Designing a minibinder for a Vagococcus thioesterase-like protein

The target is a fluoroacetyl-CoA-specific thioesterase-like domain-containing protein from Vagococcus, or possibly one domain of it. The site combines its N-terminal strand with a neighbouring helix bearing hydrophobic and acidic side chains.

Target sequence: MTELIKHYHVTEEQSAKAVGSGSLLVLATPSAIAMVENTCMLISEELTKESETSVGTAINFNHLKASLIGAEIKVVAQLVEENGRKLEFTFEVFDQDKLIANGSHTRFIVEIEKFLSHIE

The starting binder, 69 residues long: SLEEVAARALARLLNLHRRLSPGESVTVRQVFRVDGRNFDLVVTIDADDTVEDVERKFRREMARAAAAN

Co-folded model of the target and the binder:
């Protein structure tokens, strides 16, 4: 079992206003999702070769509470299943002691060159 | 073997350390079972740590976990 805890600071560029997902100067949902994906991707790097990476294919993200610019965000992510190249994660996100988001995330390990060639 | 499992666990910490941006830290929990013994390692890695700092933190945590068995 692998669990990773990583901290992030909310910048103005990560606000709903700045990214265009809303009008308020609060942490945008897509920015919080990016923090979760970064944490999960770091866990996945333990399982990838130099020619491989993991790519996100799904996320279920429940954004429960807003956070201000300058807040310290704590992401707690856990790899809960590895099935071949498929990786399943659960996560909780905190602002201080307050749970602000939770959910699940799916990533796949891919060969970098092969993956990119199929886009074209 | 314990030696092989420990080497992989340390390599994980070193890989994460290389990926940290200035001012970042991560806390890694690794749970494994070797030779009927359970190890629950919790190590905090800072971007400002040297490789030697990471290795020292790992060895200290391994010693603590081994003594608990």
């Amino acid at each position: 079992m692998t669990e990773l805890i990583k901290h992030y600071h909310v910048t103005e560029e990560q606000s709903a206003k700045a990214v265009g997902s809303g009008s308020l100067l609060v942490l945008a949902t897509p920015s919080a999702i990016a923090m979760v994906e970064n944490t999960c991707m770091l866990i996945s790097e333990e399982l990838t070769k130099e020619s491989e990476t993991s790519v996100g294919t799904a996320i279920n993200f429940n954004h429960l509470k807003a956070s201000l610019i300058g807040a310290e965000i704590k992401v707690v992510a856990q790899l809960v299943e590895e099935n071949g190249r498929k990786l399943e994660f659960t996560f909780e996100v905190f602002d201080q002691d307050k749970l602000i988001a939770n959910g699940s995330h799916t990533r796949f390990i891919v060969e970098i060159e092969k993956f990119l060639s199929h886009i074209e | 073997s314990l030696e092989e499992v420990a080497a992989r666990a340390l390599a994980r910490l070193l890989n994460l350390h290389r990926r940290l941006s200035p001012g970042e830290s991560v806390t890694v929990r690794q749970v494994f079972r070797v030779d009927g013994r359970n190890f629950d390692l919790v190590v905090t890695i800072d971007a400002d740590d040297t490789v030697e700092d990471v290795e020292r933190k790992f060895r200290r945590e391994m010693a603590r976990a081994a003594a608990a068995n």

At the outset, the binder's first strand pairs with the target's through backbone hydrogen bonds. On the binder's first helix, R12 and R19 form salt bridges with target E46 and E45 respectively, while binder loop residue E24 pairs with target K6. Every structure and outcome here is computed, and none is measured. Swaps always refer to the binder.

1. Q: What does R12S/V28I do to the starting design? A: Predicted affinity stays about level, and the start remains the current lead. Binder S12 still touches target E46 but lacks arginine's salt bridge and its hydrogen bond to target T2. Binder I28 reaches target T2 as well as L4, which may compensate.

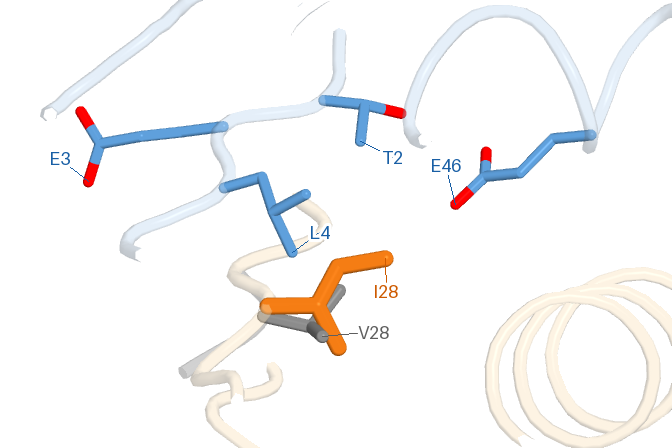
V28I beside target T2, E3, L4 and E46, with the old side chain gray, the new one orange and target residues blue. Only one of the repeated predictions is pictured each time, with dashes for its possible hydrogen bonds; some don't hold up in repeat predictions, and the text doesn't count them.

2. Q: How does R19I/R29Y/Q30E fare? A: The modelled interaction gets much weaker, and the swaps are dropped. The binder has no reliable placement, so explanations are tentative. Binder I19 cannot keep the salt bridge to target E45, and trading away arginines while adding glutamate may suit this acidic site poorly.

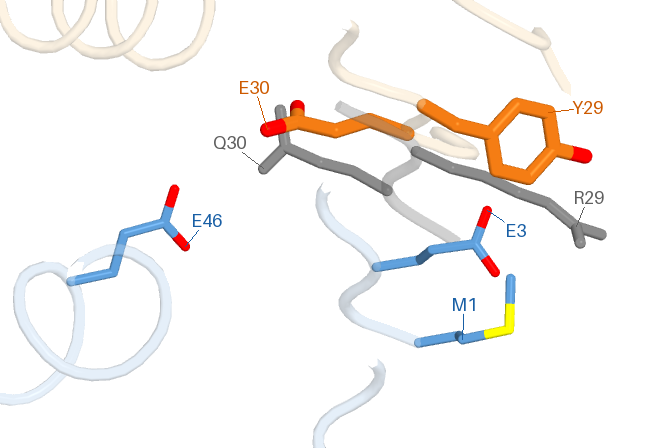
R29Y and Q30E with target M1, E3 and E46.

3. Q: What about E24D/R29K? A: This pair is expected to reduce affinity and is set aside. Both charges survive, yet the binder's position becomes uncertain. Perhaps aspartate is too short to reach target K6, or lysine fits target E3 less well than arginine does.

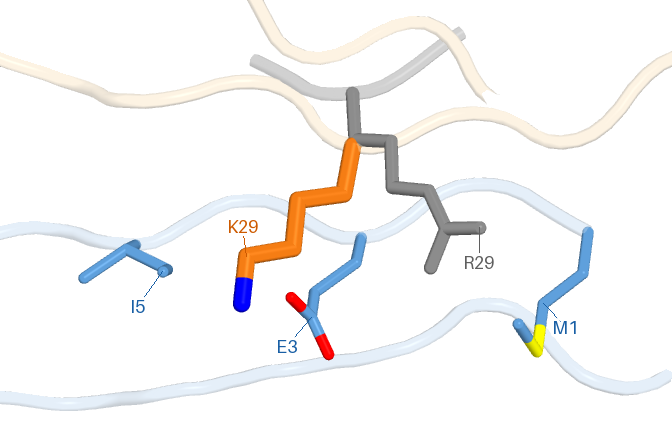
R29K with target M1, E3 and I5.

4. Q: What follows from N15D/S25Q? A: It is predicted to diminish binding, so the start still leads. On the binder's strand, Q25 gains hydrogen bonding with target H7, while helix position 15 loses its faint contact with target E46. Repulsion between aspartate and the target's glutamates may outweigh the gain.

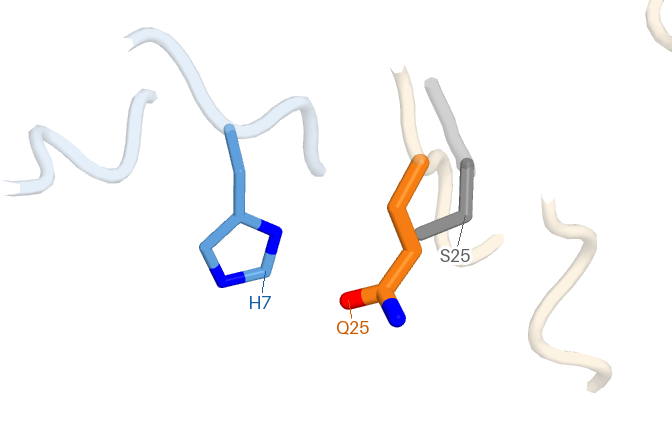
S25Q with target H7.

5. Q: What happens with R12H/V28L? A: The modelled interaction gets much stronger, and this design becomes the current lead. Binder H12 gives up arginine's salt bridge and its bond to target T2, but rests against target I43 and E46, hydrogen bonding to E46 and the L42 backbone. Binder L28 stays on target L4. Nearby, binder N15 and Q30 gain hydrogen bonds to target E45 and E46 respectively. Histidine's compact polar ring may seat the helices better, though neither swap is tested alone.

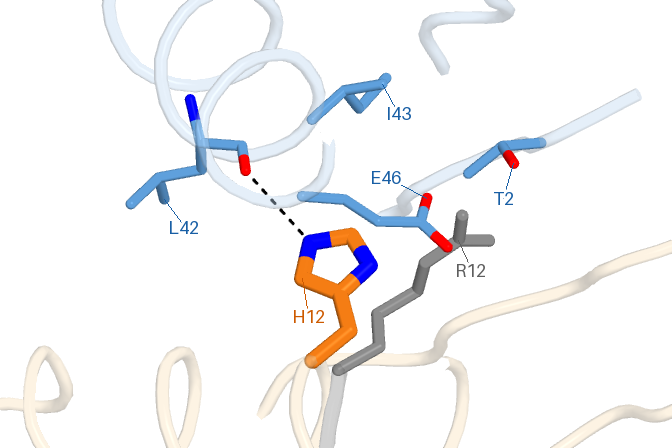
R12H with target T2, L42, I43 and E46.

6. Q: How does L16V/L28I compare? A: It is expected to reduce affinity and is not kept. The shorter V16 on the binder's helix only grazes target L4 and L42, whereas binder I28 holds on to target L4. Poorer cover of this hydrophobic patch is a plausible cause, and binder N15 also loses its bond to target E45.

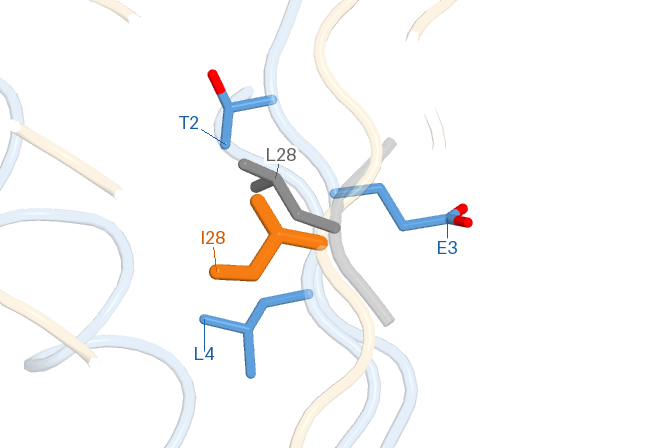
L28I with target T2, E3 and L4.

7. Q: What is the effect of R19Q/Q30K/V31L? A: The trio is predicted to boost binding and is carried forward. Binder K30 forms a salt bridge with target E46 where glutamine offers a hydrogen bond, and it also bonds to target T2. Binder Q19 trades a salt bridge with target E45 for a hydrogen bond, and binder L31 retains valine's contacts with target M1. The new charge pair may help, but the credit cannot be divided.

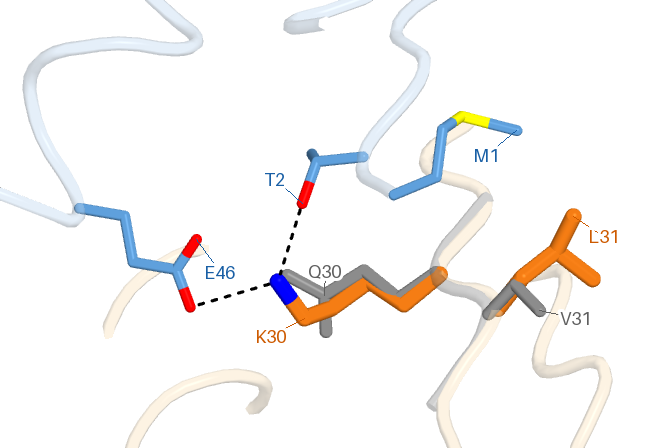
Q30K and V31L with target M1, T2 and E46.

8. Q: And A9I/L16I? A: These helix swaps are expected to enhance affinity, making this design the current lead. Their own contacts do not explain why: binder I9 still only brushes target E46, and binder I16 covers target L4 and L42 as leucine does. New packing of binder R8 on target E46 and binder K30 on target T2 suggests a subtle shift in fit.

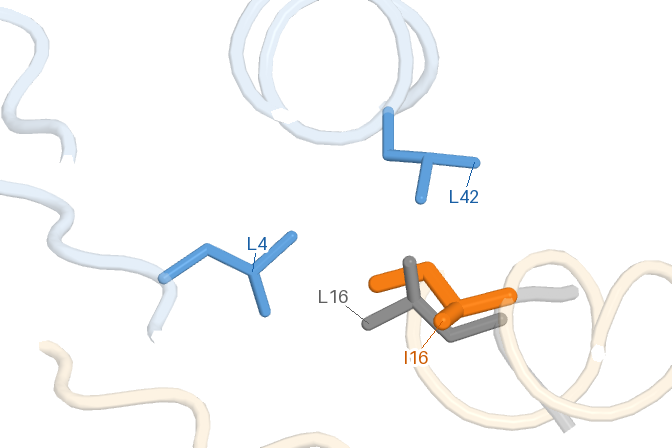
L16I with target L4 and L42.

9. Q: What does L20Q/R29A change? A: It is predicted to diminish binding sharply, so design 8 stays. Binder A29 keeps the backbone bond to target E3, loop position 20 loses a marginal contact with target K6, and binder K30 stops packing against target T2. These modest changes leave so large a drop unexplained.

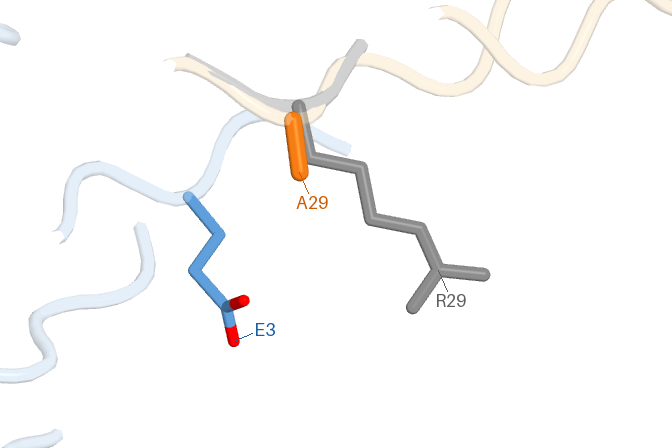
R29A with target E3.

10. Q: How does I9H/Q19I/L31I turn out? A: Expected affinity is essentially unchanged, as is the current lead. Binder I19 leans on target L42 and E45 without glutamine's hydrogen bond, while binder positions 9 and 31 keep their contacts. Extra contacts from binder H12 may offset losses at binder N15 and I16.

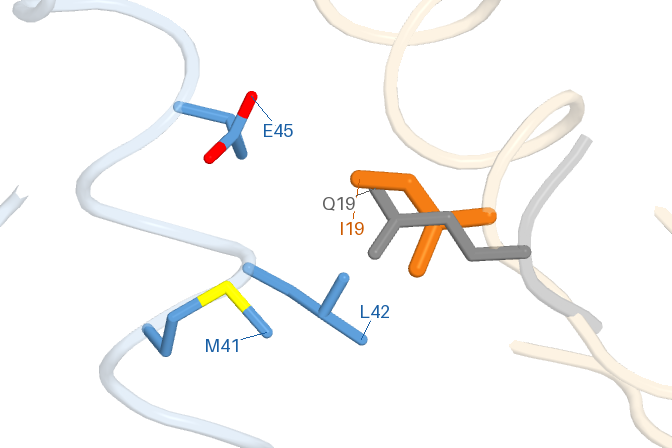
Q19I with target M41, L42 and E45.

11. Q: What comes of R8N/L20I/V26S? A: The modelled interaction gets far weaker, and the design is discarded. Binder S26 bonds to the backbone of target I5 but gives up valine's packing on target L4 and K6. Binder N8 and I20 make no lasting contact, and the salt bridges from binder positions 8 and 24 vanish. Serine is probably too small and polar to cover target L4, though the other swaps may contribute.

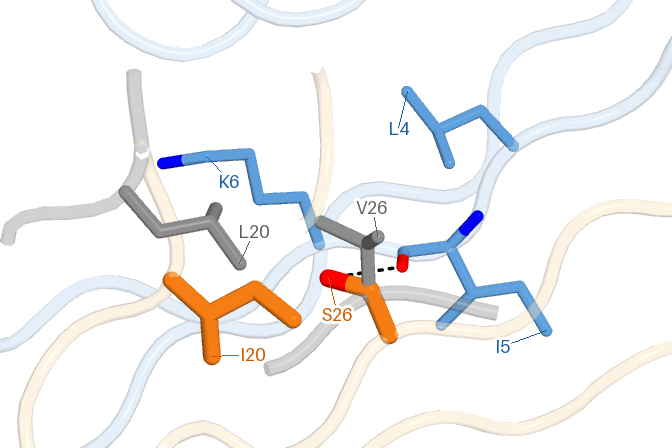
V26S and L20I with target L4, I5 and K6.

12. Q: Where does I9V/E24L land? A: It is expected to reduce affinity greatly and is dropped. No dependable bound arrangement emerges. Binder I9 is peripheral, so the likelier cause is that leucine cannot replace the salt bridge from binder E24 to target K6.

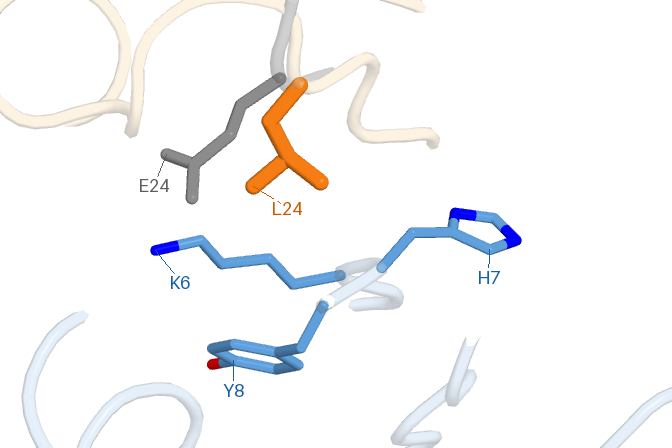
E24L laid onto the earlier design's pose, with target K6, H7 and Y8.

13. Q: What does E24Y/K30Y do? A: Predicted binding falls steeply, leaving the current lead in place. The binder again cannot be placed with confidence. The tyrosines remove the charges that pair with target K6 and E46, which may account for the loss.

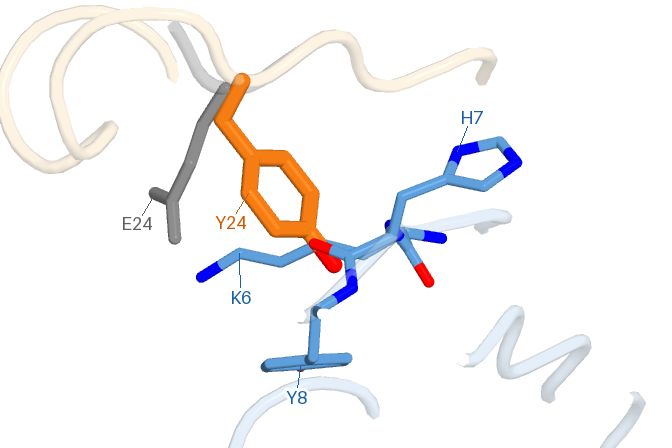
E24Y laid onto the earlier design's pose, with target K6, H7 and Y8.

14. Q: How about H12Q/I16W/T27Q? A: The modelled interaction gets much weaker, and none of the swaps is kept. Binder W16 adds hydrogen bonds and binder Q27 touches target I5, but binder Q12 loses histidine's contact with target I43. Binder R8 also leaves target E46, and binder V26 leaves target L4. Bulky tryptophan may be pushing its neighbours out of position.

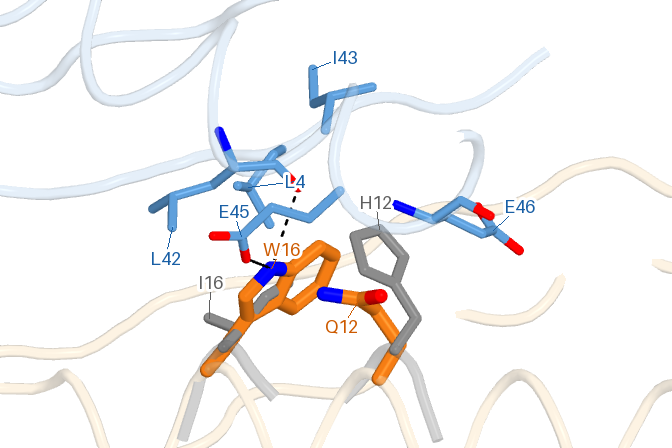
H12Q and I16W with target L4, L42, I43, E45 and E46.

15. Q: What results from H12Y/L31R? A: The pair is predicted to diminish binding, so design 8 holds. Binder Y12 keeps the bond to target L42's backbone but loses target I43, while binder R31 preserves the contacts with target M1. Packing by binder R8, I16 and K30 recedes, suggesting that the larger ring fits less neatly.

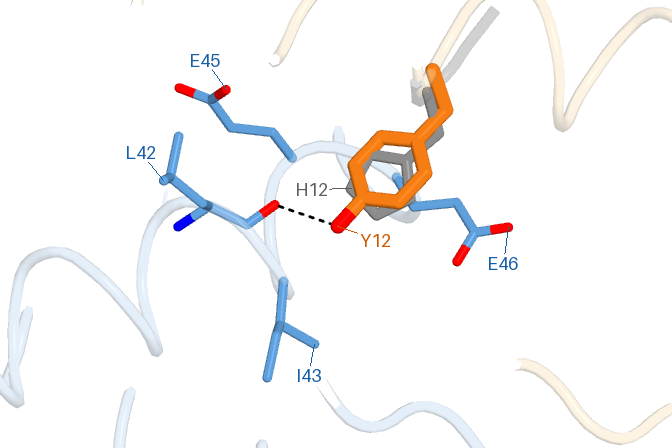
H12Y with target L42, I43, E45 and E46.

16. Q: How does R8N/N15V/Q19K perform? A: Modelled binding is about the same, and the current lead stands. Binder N8 loses the salt bridge to target E46, while binder K19 gains one with target E45. Binder V15 touches that glutamate instead of hydrogen bonding to it. The gains and losses may cancel.

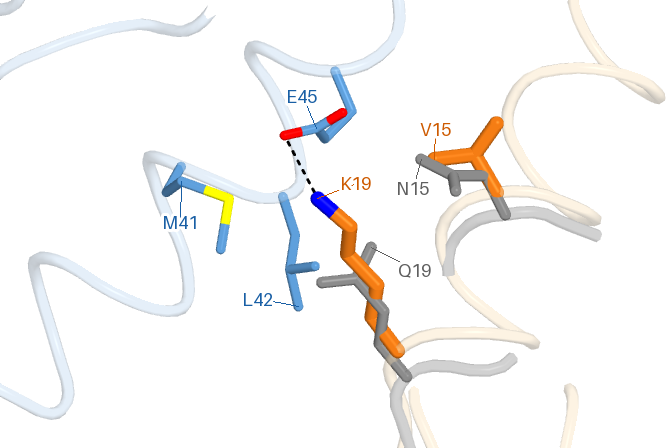
Q19K and N15V with target M41, L42 and E45.

The best design overall is design 8, which carries A9I/R12H/L16I/R19Q/V28L/Q30K/V31L. It has a confidently modelled interface and is predicted to bind far more strongly than the start.

Final sequence: SLEEVAARILAHLLNIHRQLSPGESVTLRKLFRVDGRNFDLVVTIDADDTVEDVERKFRREMARAAAAN

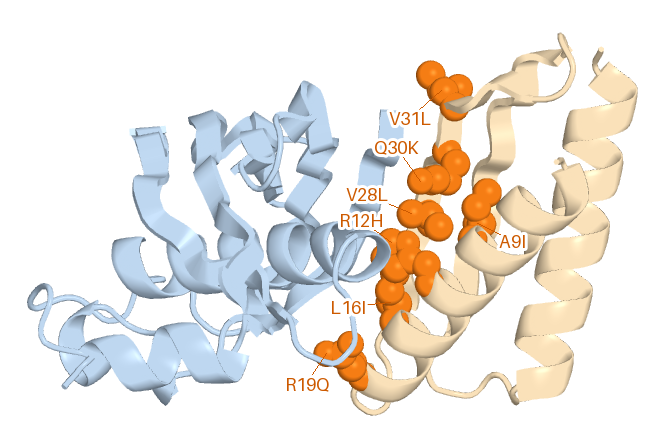
The final complex, with the target pale blue, the binder pale orange and side chains that differ from the start as orange spheres.

For this target, the predictions favor a paired strand supported by a closely fitting helix. Binder T27, R29 and L31 make backbone bonds to target I5, E3 and M1. Medium-sized hydrophobic side chains at binder I16, V26 and L28 cover target L4, with I16 also reaching target L42. Histidine at binder position 12 fits against target L42, I43 and E46. Complementary charges flank this core, with binder E24 facing target K6 and binder K30 facing target E46. Binder position 19 appears more forgiving, accepting glutamine, isoleucine or lysine in the combinations tried.

The predictions disfavor designs that replace binder E24 or R29, put valine or tryptophan at 16 or serine at 26, exchange H12 for glutamine or tyrosine, or add acids at 15 or 30 near the target's glutamates. Because every swap comes with others, each of these preferences remains an inference.